The target was a DUF2334 domain-containing protein from Actinomycetota, possibly one domain of a longer chain, and the binder was a nanobody.

Target sequence: MTTVAADRVAVTLHDITPSSFGRIALVRDWLDDLGVERATLLVVPASDLHPLQDHSEPLVAWLEERRARGDVIAQQGLRNRCDRRPSRLGRARGGMLGIDPAAEFAYLSPSETSRAVEAGWRILRLAGLEPSGFVAPGYAYTQALHAVLSRRFAWWAGSQRLYGPGSPADGTPLAAPVELGARPAHRCGLLNALRRHRSEPQAGELLRLDLRTGGLDARRDVVAVEQLLGVRHRTAVTLDELELSARPSAA

Starting nanobody: QVQLQESGGGLEQAGDSLRLSCAASGLISSNSATGWFRQAPGKEREFVAYINTNRGYTYYTNSVKGRFTISRDNAKNTVYLQMNSLKPEDTAVYYCARRERNRYGFFSESFLYWGQGTQVTVSS

Computed backbone of the complex, before any changes:
């Protein structure tokens, strides 16, 4: 009586901005050729000084086309960088703005957090994109961020948890992603994922793959992704499609 | 089979401009992209610029951003590279190439068809 669950892959493209668009579009075409029919696209609403309010740009048109074909749009932070003032010990250095995206929300008050999330959401809505979910830069969440996101988004994702309004406070367990472009240690994760998936079928397995354009500069990593995705057929899913609430083992 | 022919190379002084052309003939594959590569003496061929056929999306290596512009004329199956503010470091043989399907990257191995190359020399 047990149904066989299909193997799944959740590919998430990070750091989508006007400046990264050309390379992101190339990566997305490549993923189409590898059979990734649906992906989650993380758009940074106010990167640099070029907000998405100019609707004549090819990025917005491209995002609309991808959404029509089944991709989903989610908000990635606001600027994908930290604007924090240095601590007293750090002020002599003149500020290190934009160095660590994971700190974008770490030093914000609850009201500053709310304003940043709402600003990004409004920018994307005015561009006609209407994000269904949110991902914090570096998967770095604060209590204030969780509270604000629960009022705005259908989901938001951490590295090992999926959250949403009405879900458990700790979120629903989620497979850790294989991340490319974040840190050098992620190459070990790619190689381990490749070894695990080469010849052993695993019913219902979810492979998460996080791609940043910088993570595909090495030929070895590109080939490894192609092998990983080409060895076994997986149903491509978006983060929207993942189950938000932990269902208890009631039966 | 696609055949590619570069033209427009020459000798220029630093600060000058030059426009390269890449004309394609034969069977033109769908969903293709054209890249420009260059090879200086004694060095490996390196990526310069990329444009896809259908949407015109472009990408540039960092050393040429803001100085070079890639464009296309699909009716003539021709891709152009406008090179402004030339530097001596731009001296190389420039090749156009079309991308092999189902491959990602700006590595020469990802491109199936290549032109013969055109020499660009920039003097101080």
């Amino acid at each position: 009586m047990t149904t066989v669950a299909a193997d799944r892959v959740a590919v998430t493209l990070h750091d989508i901005t006007p400046s990264s668009f050309g390379r992101i579009a190339l990566v997305r075409d490549w993923l189409d050729d590898l059979g990734v029919e649906r992906a989650t696209l993380l758009v940074v609403p106010a990167s640099d000084l070029h907000p998405l309010q100019d609707h004549s740009e090819p990025l917005v048109a491209w995002l609309e086309e991808r959404r029509a074909r089944g991709d989903v749009i989610a908000q990635q932070g606001l600027r994908n960088r930290c604007d924090r003032r240095p601590s007293r010990l750090g002020r002599a250095r003149g500020g290190m703005l934009g160095i660590d995206p994971a700190a974008e929300f770490a030093y914000l008050s609850p009201s500053e957090t709310s304003r940043a999330v709402e600003a990004g959401w409004r920018i994307l809505r005015l561009a006609g994109l209407e994000p269904s979910g949110f991902v914090a830069p570096g998967y770095a969440y604060t209590q204030a961020l969780h509270a604000v996101l629960s009022r705005r988004f259908a989901w938001w994702a951490g590295s090992q948890r999926l959250y949403g309004p009405g879900s458990p406070a700790d979120g629903t367990p989620l497979a850790a992603p294989v991340e490319l472009g974040a840190r050098p240690a992620h190459r070990c994760g790619l190689l381990n994922a490749l070894r695990r998936h080469r010849s052993e079928p695993q019913a219902g397995e979810l492979l998460r793959l996080d791609l940043r354009t910088g993570g595909l500069d090495a030929r070895r990593d590109v080939v490894a992704v192609e092998q990983l995705l080409g060895v076994r057929h997986r149903t491509a899913v978006t983060l929207d499609e993942l189950e938000l609430s932990a269902r208890p083992s009631a039966a | 089979q696609v055949q590619l022919q570069e033209s427009g190379g020459g000798l220029e002084q630093a600060g000058d401009s030059l426009r390269l052309s890449c004309a394609a003939s034969g069977l033109i594959s769908s969903n293709s992209a054209t890249g420009w590569f260059r090879q200086a003496p004694g060095k490996e061929r390196e990526f310069v610029a990329y444009i896809n056929t259908n949407r015109g999306y472009t990408y540039y290596t960092n050393s040429v951003k803001g100085r070079f512009t890639i464009s296309r004329d699909n009716a003539k199956n021709t891709v152009y590279l406008q090179m402004n503010s030339l530097k001596p470091e731009d001296t190389a043989v420039y090749y156009c190439a079309r991308r092999e399907r189902n491959r990602y990257g700006f590595f020469s191995e990802s491109f199936l068809y290549w032109g013969q190359g055109t020499q660009v020399t920039v003097s101080s």

The site was mostly helical and joined target segments G22 to L34 and L216 to E226, with R69 nearby. It mixed nonpolar side chains with acidic and basic ones. Residues are numbered sequentially along each chain, not by an antibody scheme.

All structures and binding effects described here were computed, not measured. Each trial was compared with the parent, the best design up to that point.

## Trial 1: R55G

R55G removed a long, positively charged side chain from the binder's CDR2. The starting design could not be placed reliably on the target, so R55 had no known partners. Predicted affinity decreased. The variant's position was also uncertain, leaving no contacts to explain the change.

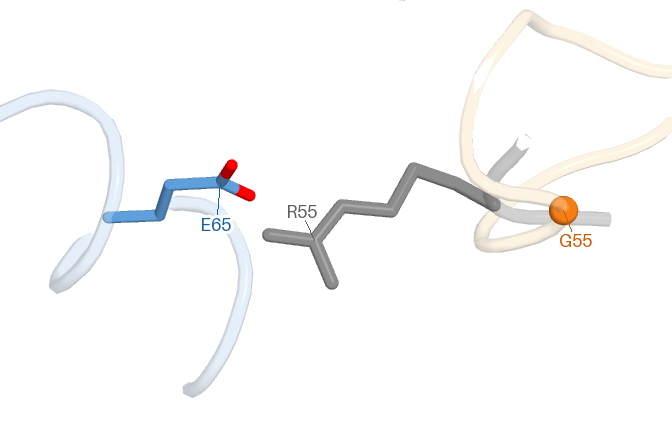
R55G near target E65, with the old side chain gray, the new one orange and target residues blue. Each close-up shows one of several predicted models, with close polar atoms joined by dashes; the text counts only contacts that most of the models share.

## Trial 2: R55I+Y57T+Y59K+E109Y

This trial replaced an arginine and two tyrosines in CDR2 and put an aromatic ring in place of a CDR3 acid. The calculation disfavored the combination. With neither design convincingly docked, no single substitution could be blamed.

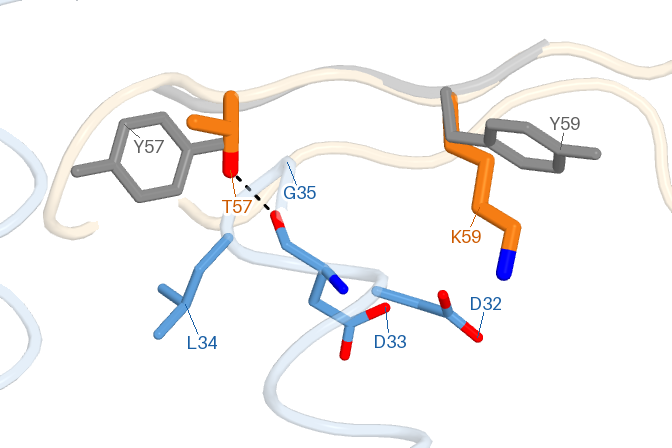
Y57T and Y59K with target D32, D33, L34 and G35, the old binder laid onto the new pose.

## Trial 3: N102Y

N102Y exchanged a small CDR3 amide, whose partners were unknown, for a bulky phenol. The variant was predicted to bind more weakly, and the extra aromatic surface brought no dependable binding mode.

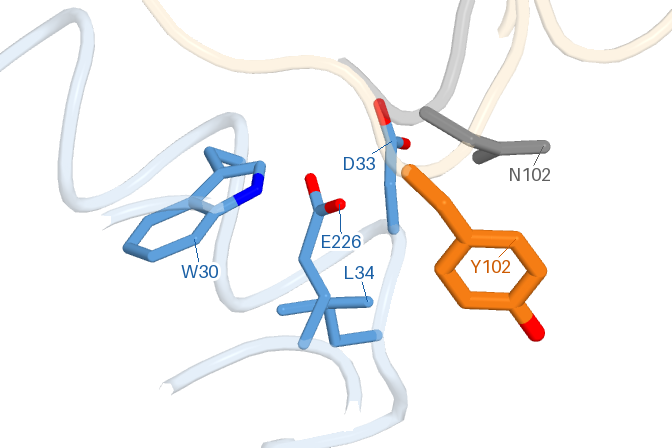
N102Y with target W30, D33, L34 and E226.

## Trial 4: Y50R+Y57S+R99K+Y104W

Two CDR2 tyrosines became arginine and serine, while CDR3 received a lysine for an arginine and a larger ring at 104. The predicted effect was negative. The complex remained too uncertain to show why.

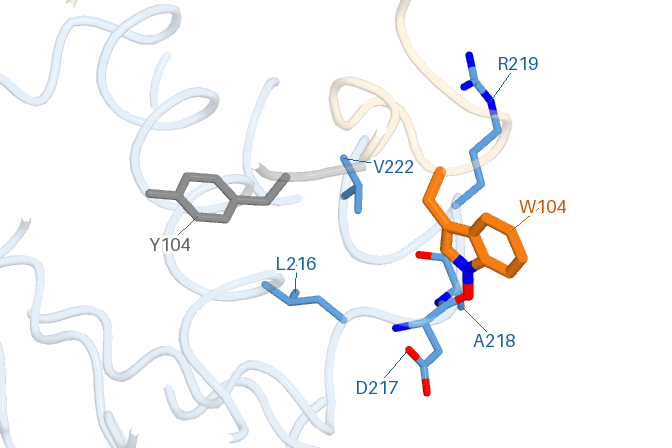
Y104W with target L216, D217, A218, R219 and V222, the old binder laid onto the new pose.

## Trial 5: Y50W+Y59N+N102S+Y104F

In CDR2, one ring grew and another gave way to an amide. In CDR3, position 102 shrank and position 104 lost its hydroxyl. Together these changes were predicted to weaken binding, again without a trustworthy interface.

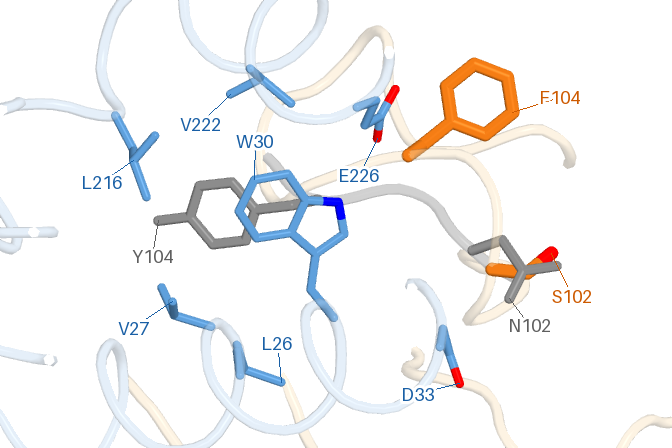
Y104F and N102S with target L26, V27, W30, D33, L216, V222 and E226.

## Trial 6: Y50R+Y104I

Tyrosines in CDR2 and CDR3 were replaced by a cation and a branched aliphatic residue, respectively. Predicted affinity fell, and the nanobody's orientation stayed unresolved.

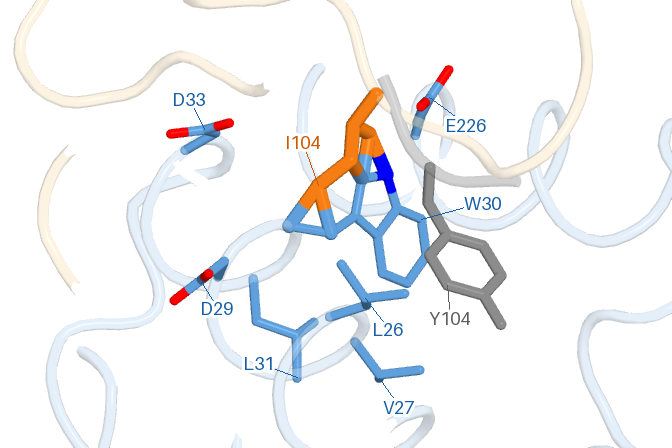
Y104I with target L26, V27, D29, W30, L31, D33 and E226.

## Trial 7: N52R+Y104M+F107D

This trial added a positive charge to CDR2 and replaced two CDR3 rings with a flexible methionine and an acid. It was disfavored by the calculation, which offered no reliable contacts to interpret.

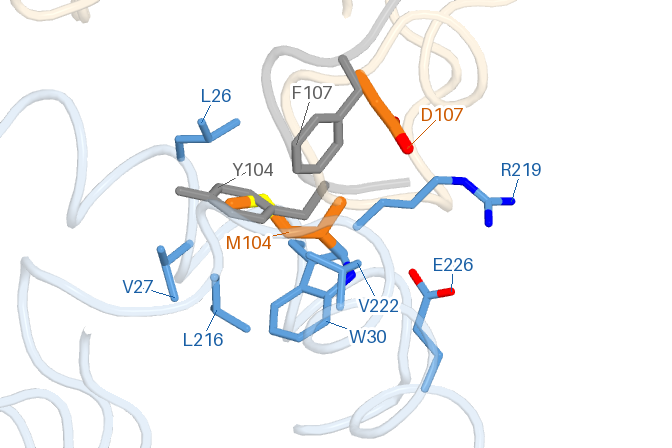
Y104M and F107D with target L26, V27, W30, L216, R219, V222 and E226.

## Trial 8: Y57R

Y57R made a CDR2 aromatic position cationic. The variant was predicted to bind more weakly. It too lacked a credible placement, so the starting design remained the parent.

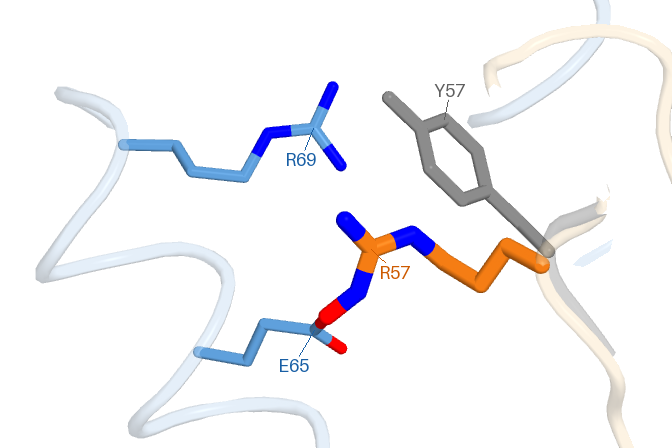
Y57R with target E65 and R69, the old binder laid onto the new pose.

## Trial 9: Y57F

Y57F kept the CDR2 ring, still without assigned partners, and removed its hydroxyl. Predicted affinity increased, and the variant became the parent.

A defined complex emerged, with binder F57 resting against target F21 and A25. Because the substitution was made alone, the gain could be assigned to it. This nonpolar patch probably suited phenylalanine better than tyrosine or arginine, whose polar groups are costly to remove from water.

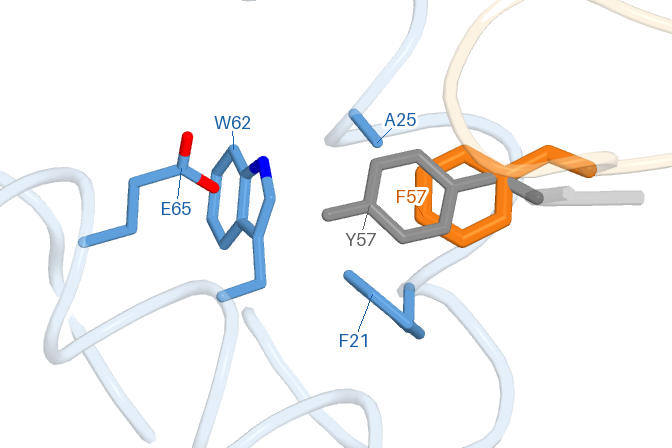
Y57F with target F21, A25, W62 and E65.

## Trial 10: N102G+Y104F+F106I+E109D

All four substitutions lay in CDR3. In the parent, N102 touched target D33, while Y104 hydrogen-bonded to R23 and nestled among L26, V27, W30, L216 and V222. Binder F106 leaned on L26, and E109 on R219. The set was predicted to strengthen binding and was carried forward.

The backbone of G102 now hydrogen-bonded to target D33. F104 kept the hydrophobic contacts, traded the hydrogen bond with R23 for packing, and bonded through its backbone to E226. I106 only grazed R23, L26 and L216, while D109 formed a salt bridge with R219. In CDR2, Y59 gained contact with target G22 and L26 and a hydrogen bond to R23.

A nonpolar ring in a nonpolar pocket and a better-placed acid were plausible contributors, though neither was isolated. Y104F had also appeared in the disfavored trial 5, so its value may have depended on the accompanying residues.

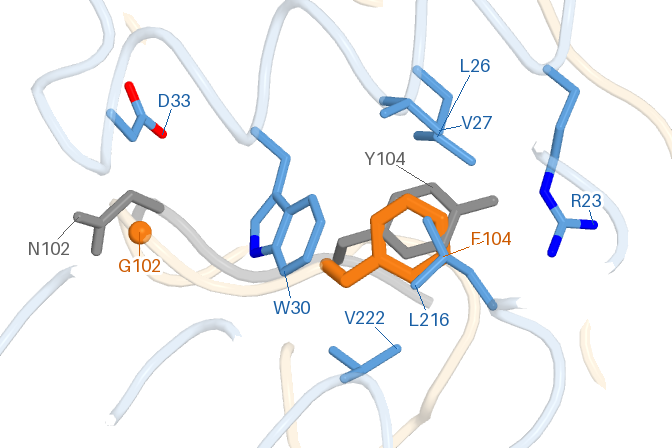
Y104F and N102G with target R23, L26, V27, W30, D33, L216 and V222.

## Trial 11: R99K+G105P

In CDR3, R99 formed a salt bridge with target D33, and G105 scarcely reached L26. The variant was predicted to bind more tightly and became the parent.

K99 preserved the salt bridge, and P105 settled against L26. Binder R55 left the repulsive neighborhood of target R69, forming salt bridges with D29 and D33 and a hydrogen bond to the D29 backbone. Binder Y59 lost its hydrogen bond to R23, and R101 its packing against D33. Proline may have stiffened the loop while adding nonpolar surface, but its share could not be separated from that of lysine.

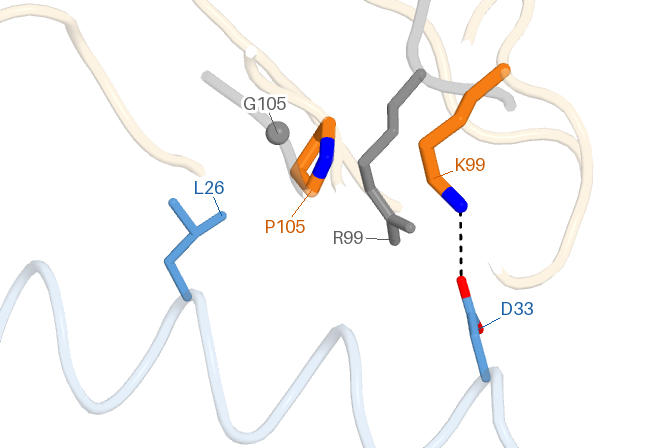
R99K and G105P with target L26 and D33.

## Trial 12: R101F+F107Y+F111Y

Within CDR3, R101 only brushed target D33, F107 lay against R219 and V222, and F111 had no persistent partner. The calculation favored the substitutions, and all three were kept.

F101 made fuller contact with D33. Y107 retained the ring's packing and added a hydrogen bond to the backbone of target L216, which suggested that a hydroxyl was useful where it had a polar partner. Y111 stayed out of steady contact, and binder N52 lost its packing against D29. The gain belonged to the set as a whole.

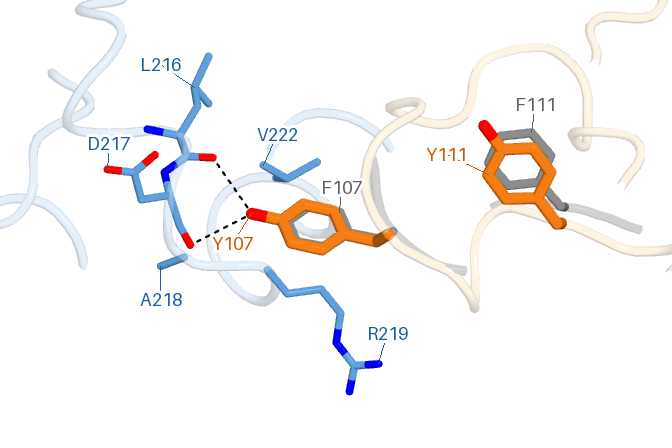
F107Y and F111Y with target L216, D217, A218, R219 and V222.

## Trial 13: R55G+G102Y

In CDR2, R55 paired with target D29 and D33, hydrogen-bonded to the D29 backbone and touched D32. In CDR3, the G102 backbone by now bonded to target W30. Predicted affinity was essentially unchanged, and the parent was retained.

G55 made no lasting contact. Y102 kept the bond to W30 and spread over D33, L34 and E226. The new packing may have offset the lost salt bridges, or both changes may have mattered little.

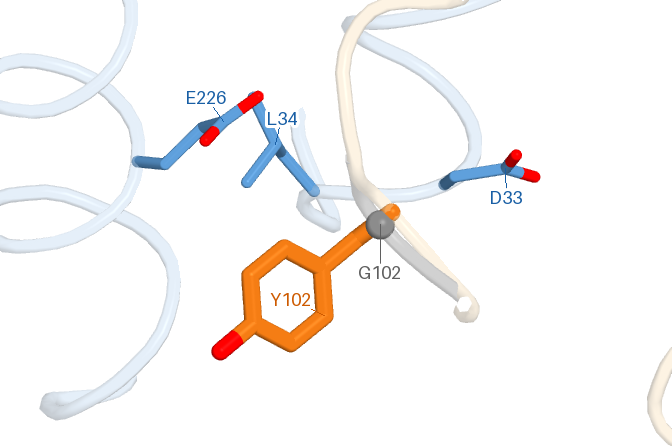
G102Y with target D33, L34 and E226.

## Trial 14: N52H+G102I+Y107S

Binder N52, in CDR2, hydrogen-bonded to target D29, and G102 to W30. Y107 bonded to the L216 backbone and covered R219 and V222. Predicted affinity decreased sharply, and the substitutions were discarded.

The variant no longer docked convincingly. Serine could hardly replace the ring's surface or reach, and histidine may have fitted poorly beside D29. Bulk alone seemed an unlikely problem at 102, where tyrosine had been accommodated, although isoleucine's branching might have strained the backbone. These possibilities could not be distinguished.

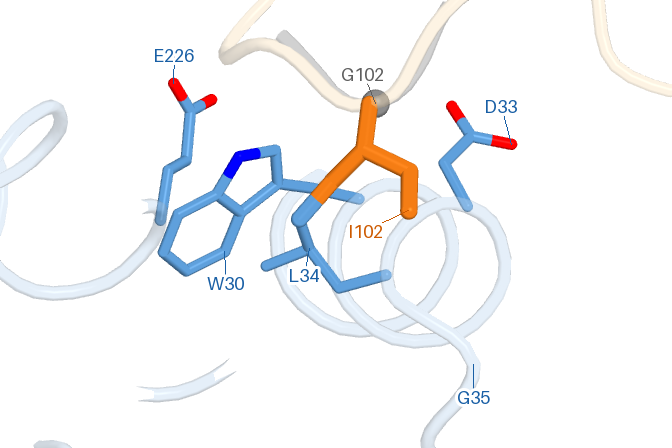
G102I with target W30, D33, L34, G35 and E226.

## Trial 15: Y50S+F57Y+Y59F

In CDR2, Y50 lightly touched target L26 and D29, F57 lay across A25, L26 and D29, and Y59 covered G22, R23 and L26. The predicted effect was strongly negative, so the parent stood.

S50 still skimmed L26, and F59 kept the same neighbors. Y57, however, left A25 and L26, touching D29 and W62 and hydrogen-bonding to E65. Binder R55 lost its bonds to D29 and D33 and moved against the similarly charged R69. The restored hydroxyl may have drawn CDR2 out of position, in keeping with trial 9, though the other substitutions could have contributed.

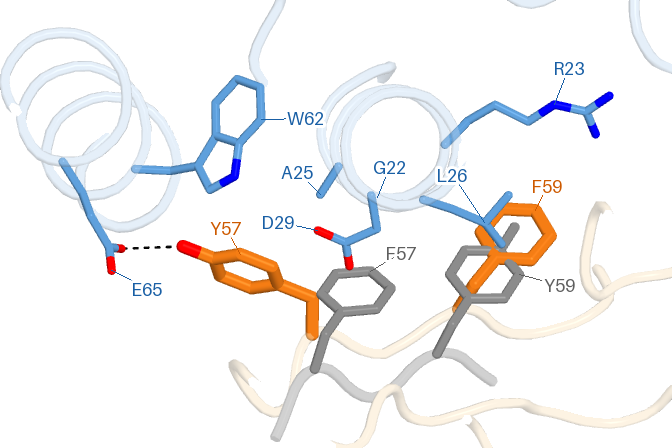
F57Y and Y59F with target G22, R23, A25, L26, D29, W62 and E65.

## Trial 16: R103L

R103L removed a CDR3 arginine that formed a salt bridge with target E226. Predicted binding was about the same, and the parent was kept. L103 lay against E226 instead, suggesting that the charge pair offered little over simple packing.

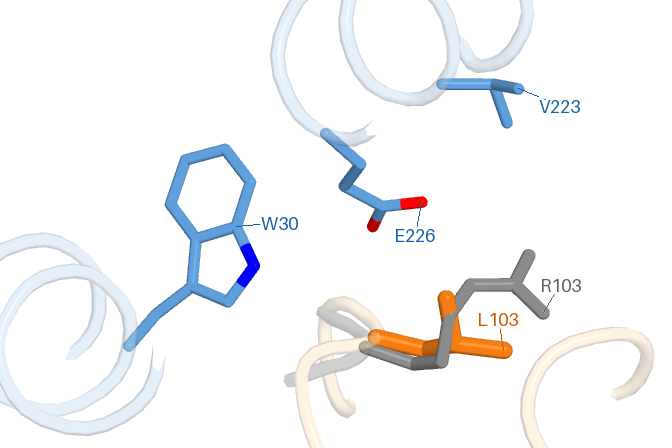
R103L with target W30, V223 and E226.

## What the target wants

The best design came from trial 12 and carried Y57F+R99K+R101F+N102G+Y104F+G105P+F106I+F107Y+E109D+F111Y. It was predicted to bind far more tightly than the start, through a confidently modelled interface.

Final nanobody: QVQLQESGGGLEQAGDSLRLSCAASGLISSNSATGWFRQAPGKEREFVAYINTNRGFTYYTNSVKGRFTISRDNAKNTVYLQMNSLKPEDTAVYYCARKEFGRFPIYSDSYLYWGQGTQVTVSS

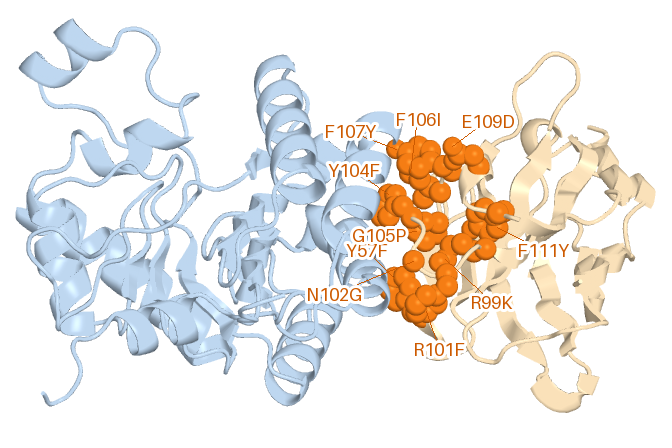
The final complex, with the target pale blue, the binder pale orange and side chains that differ from the start as orange spheres.

The predictions favored a hydrophobic center: binder F104 among target L26, V27, W30 and V222, with P105 against L26 and the rings of F57 and Y59 along the helix from G22 to D29. Phenylalanine at 57 had the most direct support, as the other retained substitutions arrived in groups.

Around that center, the favored design matched polar partners. It placed binder N52 and R55 at target D29, K99 and F101 at D33, and an acid at 109 opposite R219. Tyrosine at 107 both covered R219 and V222 and reached the L216 backbone. Position 102 accommodated glycine or, alongside R55G, tyrosine, and the charge at 103 appeared dispensable.

The predictions argued against polar groups at 57, shifts that brought binder R55 toward target R69, and changing the contacts at 52, 102 and 107 together as in trial 14.